Client: The target is a transcription elongation factor GreA/GreB C-terminal domain-containing protein from Pseudomonadota: MSRAFVKEPDGDVPADEMDLPQSDHPNYVTPAGLAQLQARLDDLEAQKAALAAQGDALETHQALAHLNRDIRYVEGRLERAIPVDLAAQPRERVAFGAIVTVEDSAGKQSDFAIVGEDEADVDAGKVSYVSPLARALMEAEVGDSITWKRPAGDLALEVVAIRYPEES

The starting nanobody, numbered sequentially, is: QVQLQESGGGLVQAGGSLRLSCAASGFLIFFVDMGWYRQAPGKEREFVAWITDDDSINYADSVKGRFTISRDNAKNTVYLQMNSLKPEDTAVYYCARLRKKNGKKKTYWGQGTQVTVSS

Modelled complex:
């Protein structure tokens, strides 16, 4: 029996056919995050169309199953998306979509953008709104001290500035 | 601007049930503690139920087992399910956003919704 016919798991690998789990948290998104989700869906649809044009081989069938599962996931995220109008957000306290400048005890400043779960990007300083850091920052005002609880130990930070994209 | 709008009050017979809703705007309830308070005529406003941002729940002794607080973060709404109502539960019920930490934060109150329990 060829490996192409019989995958090591049962037929269409159960994980490949099952829907990916969705977060139980509300799907708050920034305007950029909504565009990112739509762009991801468009890309997956394009990959699906390109793969379907290659024919009906067994390996193509598996790849299409993975694409379809991913498309269903992204469609679900888009369906439950709650777009947040950043122009309407308060400026005197940290809210969803804010870019927060913080300062540690050594005087080092860092910027963190509080974003939706699908928008998180450690290298870009984008933290999910459900993260411990974002939860600690939420509702804080300039001049407030907050504690970021981490496995490596608590870090005290002072809120120095609050801004939003396109207002810096 | 923080706003809280209660609804669901009314007249009900003793032993009956009501479900109160509190729709919030100007903030996301996901990040704050929310609560219900009540005030009968001529009496001080008293605590009823509280739900924290991490879903810890407390009830006043007088309502334990009869009332259930919950929230729907996607609808930005807090609920109070009131069962086995008694005439003593008659009051104006207020939704509140509670201070998350000591300091500058304010308690914000809704306008209230009347609950009247007839014997």
């Amino acid at each position: 029996m060829s490996r192409a016919f019989v995958k090591e798991p049962d037929g269409d690998v159960p994980a490949d056919e099952m829907d990916l789990p969705q977060s139980d948290h509300p799907n708050y998104v920034t305007p950029a995050g909504l565009a990112q989700l739509q762009a991801r869906l468009d890309d997956l649809e394009a990959q699906k169309a390109a793969l379907a044009a290659q024919g009906d081989a067994l390996e193509t069938h598996q790849a299409l199953a993975h694409l379809n599962r991913d498309i269903r996931y992204v469609e679900g995220r888009l369906e439950r998306a709650i777009p947040v109008d950043l122009a309407a957000q308060p400026r005197e306290r940290v809210a969803f979509g804010a870019i927060v400048t913080v300062e540690d005890s050594a005087g080092k400043q860092s910027d963190f953008a509080i974003v939706g779960e699908d928008e998180a990007d450690v290298d870009a300083g984008k933290v999910s709104y459900v993260s411990p850091l974002a939860r600690a920052l939420m509702e804080a005002e300039v001049g407030d001290s907050i504690t970021w609880k981490r496995p490596a130990g608590d870090l005290a930070l002072e809120v120095v500035a609050i801004r939003y994209p396109e207002e810096s | 601007q923080v706003q809280l709008q209660e609804s669901g009050g009314g007249l009900v017979q003793a032993g009956g049930s009501l479900r109160l809703s509190c729709a919030a705007s100007g903030f996301l309830i996901f990040f704050v503690d929310m609560g219900w308070y009540r005030q009968a005529p001529g009496k001080e406003r008293e605590f009823v139920a509280w739900i924290t941002d991490d879903d810890s729940i407390n009830y006043a002794d007088s309502v334990k087992g009869r009332f259930t607080i919950s929230r729907d973060n996607a609808k930005n709404t807090v609920y109070l399910q009131m069962n086995s109502l008694k005439p003593e539960d008659t009051a104006v019920y207020y939704c509140a956003r509670l201070r998350k930490k000591n300091g500058k934060k304010k308690t914000y109150w809704g306008q209230g919704t009347q609950v009247t329990v007839s014997s």

Consultant: All structures and binding outcomes here are computational estimates, and none has been measured.

Client: Categorise aspartate in place of the binder's Phe31: affinity-enhancing, affinity-reducing or affinity-neutral.

Consultant: Strongly affinity-reducing, by prediction. This CDR1 ring rests against target Tyr129 and Met138, and with aspartate no reliable pose emerges. A small, charged group probably suits that hydrophobic patch poorly.

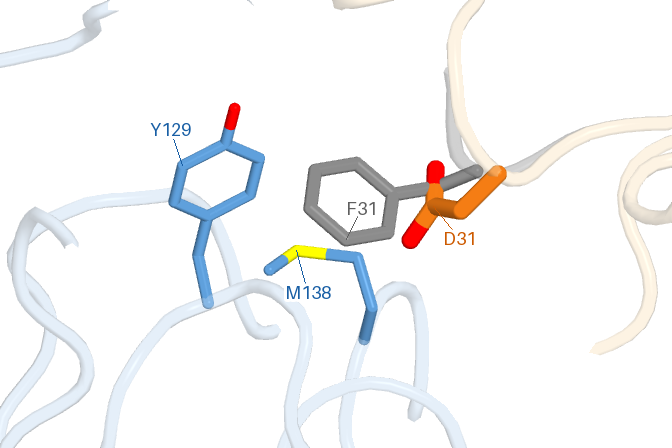
Aspartate in place of Phe31, overlaid on the earlier pose, with the old side chain gray, the new orange, and target Tyr129 and Met138 blue. Dashes in these pictures mark polar contacts in a single prediction; the discussion ignores those that don't recur across predictions.

Client: What do glutamine in place of Phe30 and histidine in place of Lys105 do to binding?

Consultant: Nothing notable; predicted binding holds steady. Glutamine only grazes target Pro26 and Tyr129, where the ring sat snugly, while histidine preserves CDR3's hydrogen bond to the target's Glu139 backbone. New contacts from binder Phe31 and Lys100 may compensate. The starting design remains the incumbent.

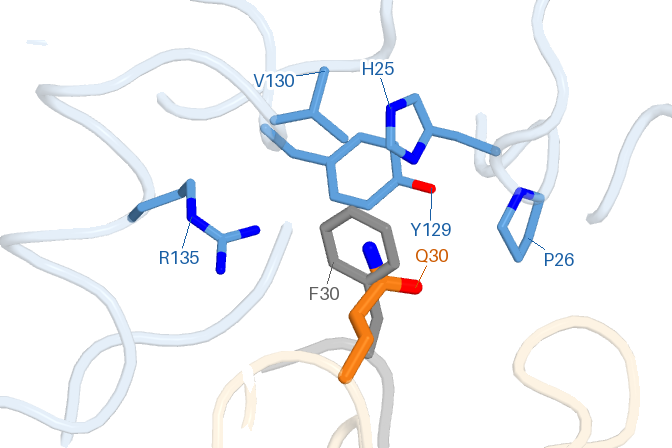
Glutamine in place of Phe30, with target Pro26 and Tyr129.

Client: Before I order isoleucine in place of Gly26 and glutamate in place of Phe27, do they hurt binding?

Consultant: Yes, predicted binding suffers. In the incumbent's CDR1, the Gly26 backbone hydrogen-bonds to target Arg93, which Phe27 brushes. The candidate has no dependable pose, and either replacement could be responsible.

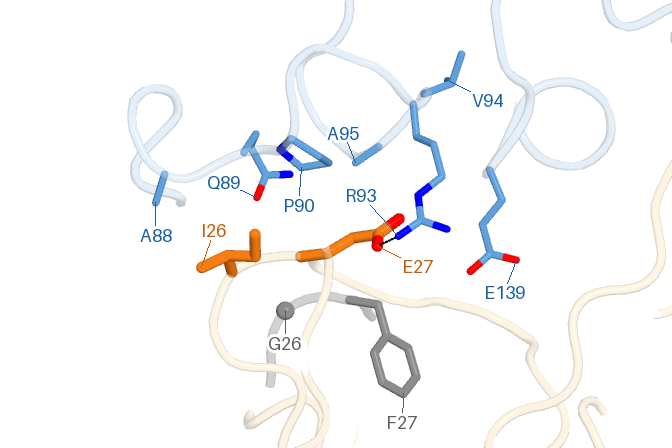
Isoleucine and glutamate in place of Gly26 and Phe27, with target Pro90 and Arg93.

Client: How would you categorise valine in place of Phe30 with tyrosine in place of Lys101?

Consultant: Strongly affinity-reducing in the model, with no convincing pose. Lys101, in CDR3, has no steady contact here, so suspicion falls on losing the ring against target Pro26 and Tyr129.

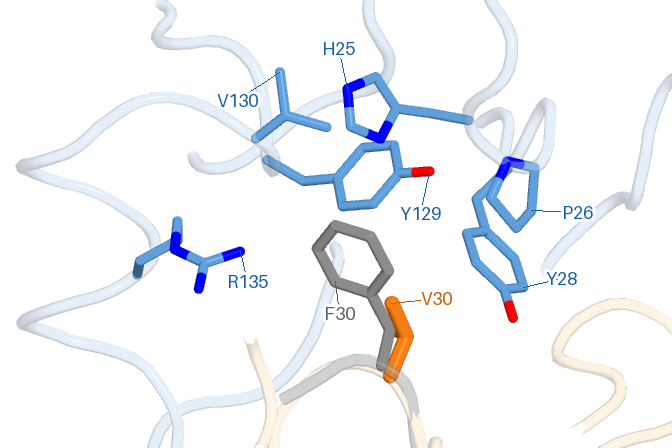
Valine in place of Phe30, with target Pro26, Tyr28 and Tyr129.

Client: What does valine in place of Phe30 do alongside arginine in place of Lys100?

Consultant: The pair greatly weakens predicted binding, again leaving the pose uncertain. Arginine is a conservative replacement at a CDR3 position without a steady partner. That points toward the shared valine, though no candidate isolates it.

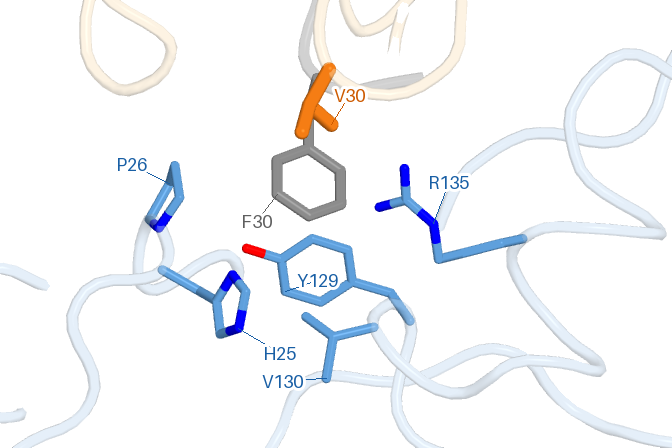
Valine in place of Phe30, with target Pro26, Tyr129 and Arg135.

Client: Before tyrosine in place of Arg99 goes on the order sheet, does it hurt binding?

Consultant: No, it is predicted to help. Arginine has no lasting contact, whereas tyrosine lies against target Glu139, plausibly giving CDR3 a broader surface to rest on. Binder Lys101 gains a hydrogen bond to the target's Arg135 backbone, while binder Val32 leaves Glu139. This becomes the incumbent.

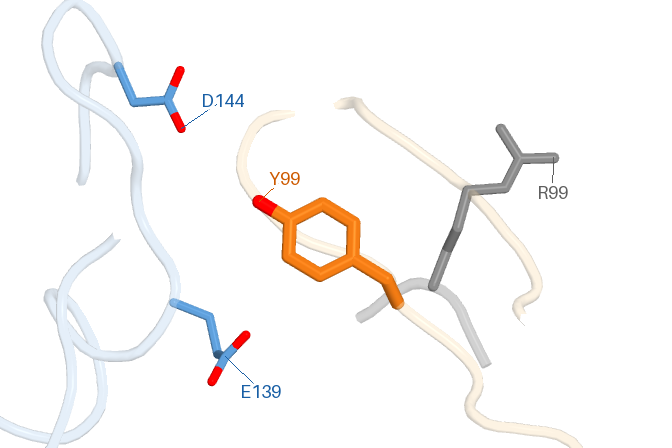
Tyrosine in place of Arg99, with target Glu139 and Asp144.

Client: Categorise glutamate in place of Phe31 with tryptophan in place of Lys101.

Consultant: Sharply affinity-reducing, as computed, with no trustworthy pose. The ring against target Tyr129 and Met138 goes, as does the lysine bonding to target Arg135. Either loss could matter.

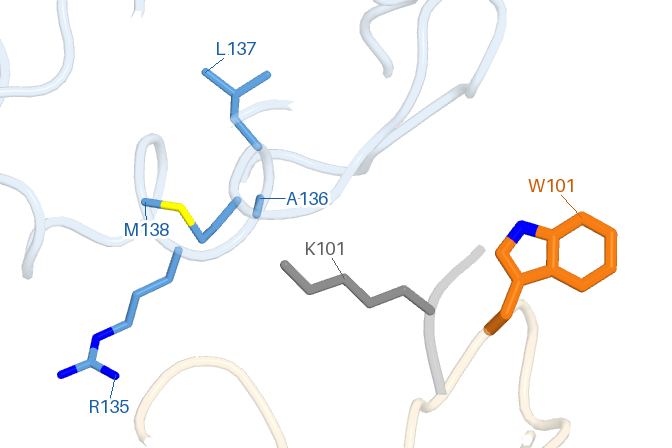
Tryptophan in place of Lys101, overlaid on the earlier pose, with target Arg135 through Met138.

Client: What does isoleucine in place of Asn102 do?

Consultant: It weakens modelled binding. This CDR3 asparagine leans on target Ile146, while isoleucine finds no steady partner. A hydrophobic neighbour apparently does not guarantee that a hydrophobic replacement fits.

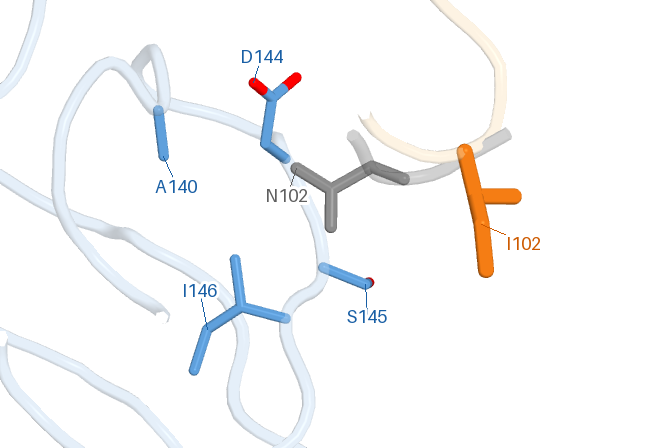
Isoleucine in place of Asn102, with target Asp144 and Ile146.

Client: Before I order alanine in place of Val32, does it hurt?

Consultant: No, predicted binding improves greatly, making this the incumbent. Neither residue at this CDR1 position steadily touches the target, so direct contacts do not explain it. The smaller side chain may let the loops resettle: binder Tyr99 now meets target Arg93 and hydrogen-bonds to the Glu139 backbone, and binder Lys101 trades the target's Arg135 backbone for that of Ala136. Binder Gly26 and Phe30 lose contact with target Arg93 and Arg135, respectively.

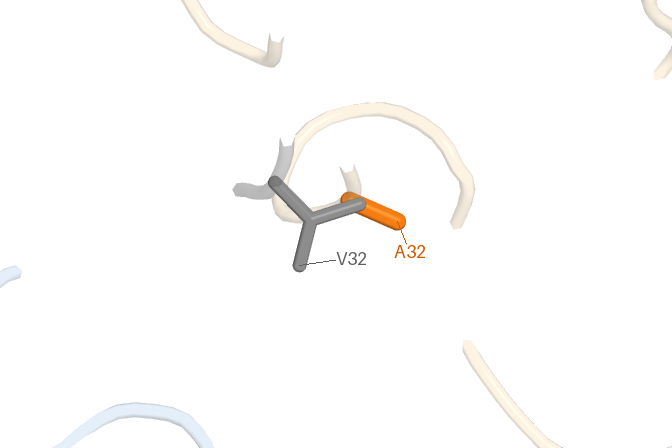
Alanine in place of Val32, with no target residue close enough to draw.

Client: Categorise isoleucine in place of Lys101.

Consultant: Strongly affinity-reducing, by prediction. Lysine hydrogen-bonds to the target backbone at Ala136 and Met138 and lies along Glu139 and Ala140. Isoleucine keeps only the Ala140 contact, probably because it lacks lysine's reach and an amine to offer backbone carbonyls.

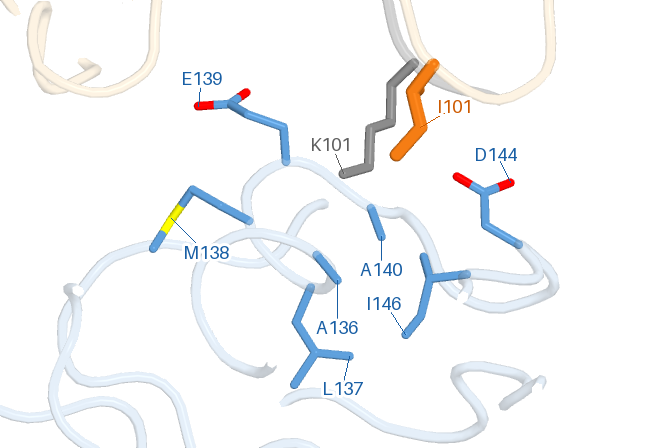
Isoleucine in place of Lys101, with target Ala136, Met138 and Ala140.

Client: What do alanine in place of Gly26 and tryptophan in place of Tyr99 do?

Consultant: Expected binding stays about level, so the incumbent stands. Alanine, like glycine, skims target Pro90. Tryptophan keeps tyrosine's contacts and spreads over target Glu139 and Glu141, with no evident net benefit.

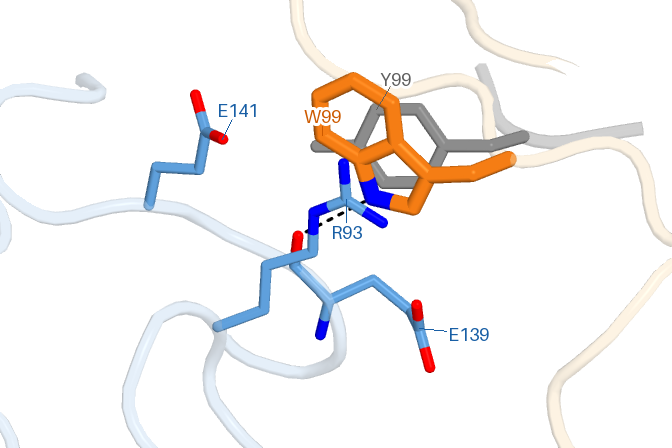
Tryptophan in place of Tyr99, with target Arg93, Glu139 and Glu141.

Client: If I order tyrosine in place of Asn102, does binding suffer?

Consultant: Yes, badly, in the prediction. Asparagine now hydrogen-bonds to target Asp144; tyrosine instead reaches target Ile146 and the Ala136 backbone. Binder Lys101 loses its own bond to Ala136, suggesting that the bulky ring displaces its neighbour.

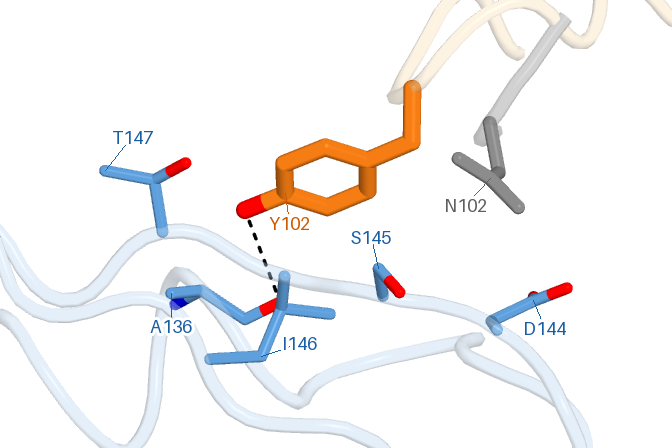
Tyrosine in place of Asn102, with target Ala136, Asp144 and Ile146.

Client: Categorise methionine in place of Phe30 with isoleucine in place of Phe31.

Consultant: Heavily affinity-reducing, as modelled, with no settled pose. Together the rings cover target Pro26, Tyr28, Tyr129 and Met138. Both replacements are hydrophobic, so shape probably matters too.

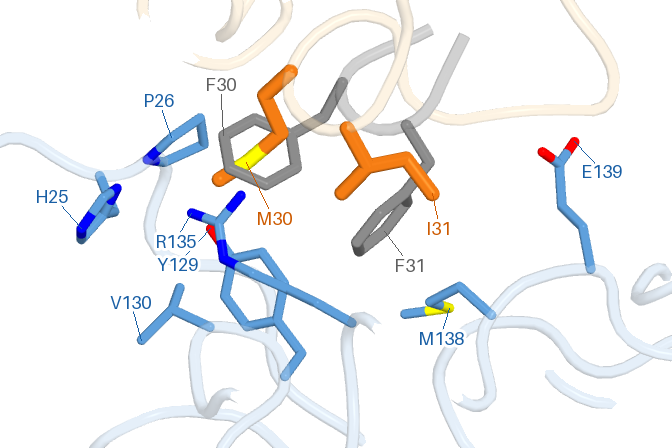
Methionine and isoleucine in place of Phe30 and Phe31, with target Pro26, Tyr129 and Met138.

Client: What do aspartate in place of Leu98 and glycine in place of Asn102 do?

Consultant: They strengthen predicted binding, and both carry forward. Position 98 has no steady contact either way, and glycine gives up the hydrogen bond to target Asp144. However, binder Phe30 and Lys101 regain target Arg135, and binder Lys104 meets target Glu141. CDR3 may sit more comfortably, through either replacement.

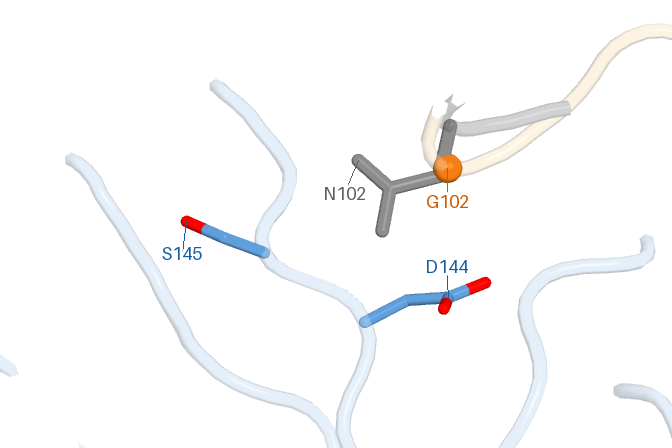
Glycine in place of Asn102, with target Asp144 and Ser145.

Client: Before I order alanine in place of Gly26 and tyrosine in place of Phe30, do they hurt?

Consultant: No, they are expected to help, and this becomes the incumbent. Tyrosine keeps a ring against target Pro26, Tyr28 and Tyr129 while adding hydrogen bonds to His25 and Arg135. Alanine merely brushes target Pro90, so the new hydroxyl is the likelier cause, though it is not tested alone.

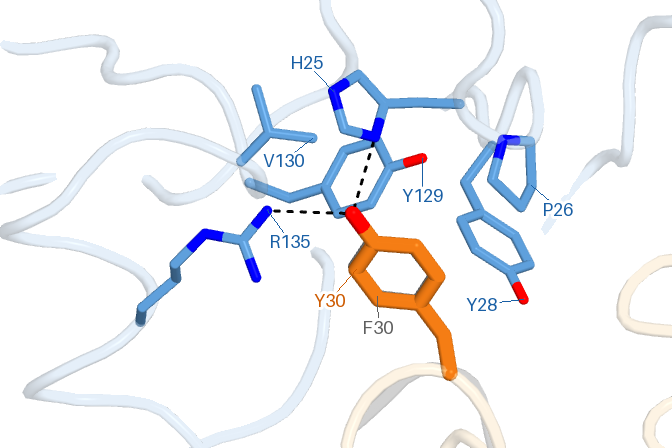
Tyrosine in place of Phe30, with target His25, Tyr129 and Arg135.

Client: Categorise asparagine in place of Tyr99 with valine in place of Gly102.

Consultant: Strongly affinity-reducing, by prediction. Neither newcomer holds a steady contact, so tyrosine's hold on target Arg93 and the Glu139 backbone disappears. Valine may also constrain the loop, but the effects cannot be separated.

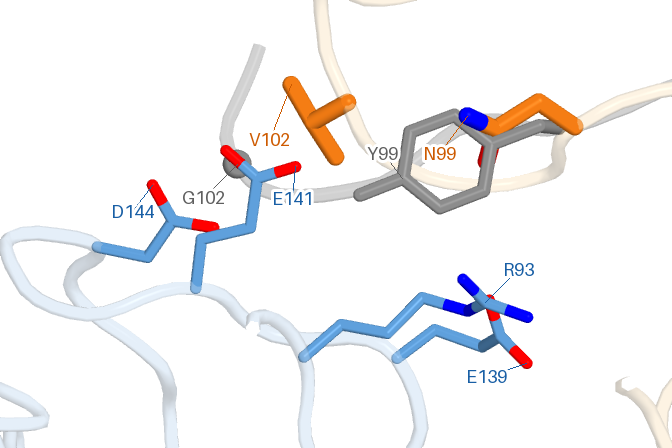
Asparagine and valine in place of Tyr99 and Gly102, with target Arg93, Glu139 and Asp144.

Client: Which design comes out best overall?

Consultant: The one carrying Ala26, Tyr30, Ala32, Asp98, Tyr99 and Gly102. It has a confidently modelled interface and far better predicted binding than the start: QVQLQESGGGLVQAGGSLRLSCAASAFLIYFADMGWYRQAPGKEREFVAWITDDDSINYADSVKGRFTISRDNAKNTVYLQMNSLKPEDTAVYYCARDYKKGGKKKTYWGQGTQVTVSS

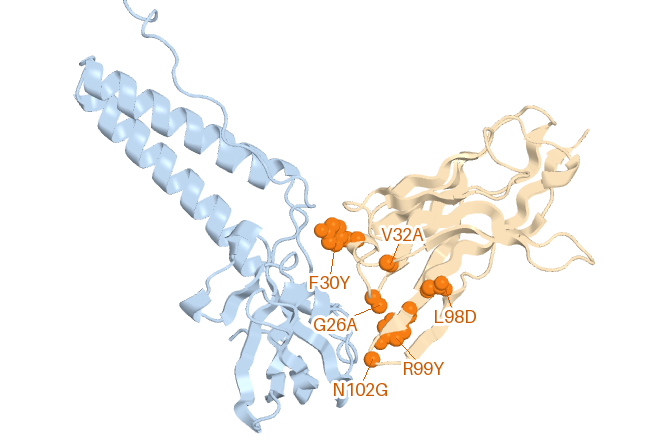
The final complex, with the target pale blue, the binder pale orange and side chains that differ from the start as orange spheres.

Client: What does this target want from a binder?

Consultant: In CDR1, the predictions favor aromatic rings: Tyr30 against target Pro26, Tyr28 and Tyr129, with hydrogen bonds to His25 and Arg135, and Phe31 against target Tyr129 and Met138. Binder Leu28 adds hydrophobic contact with target Tyr28 and Phe96.

In CDR3, they favor an aromatic at 99 beside target Arg93, and lysine at 101 to reach the target backbone at Arg135, Ala136 and Met138. Positive side chains complement the target's acids, with binder Arg97 pairing with Glu139 and binder Lys104 with Glu141 and Asp144, although neither is varied here.

Small residues are favored too: alanine at 32, and glycine at 102 together with aspartate at 98. The predictions argue against acids at 31, isoleucine at 101, bulky hydrophobic residues at 102 and, less certainly, valine at 30 or isoleucine at 26 paired with glutamate at 27.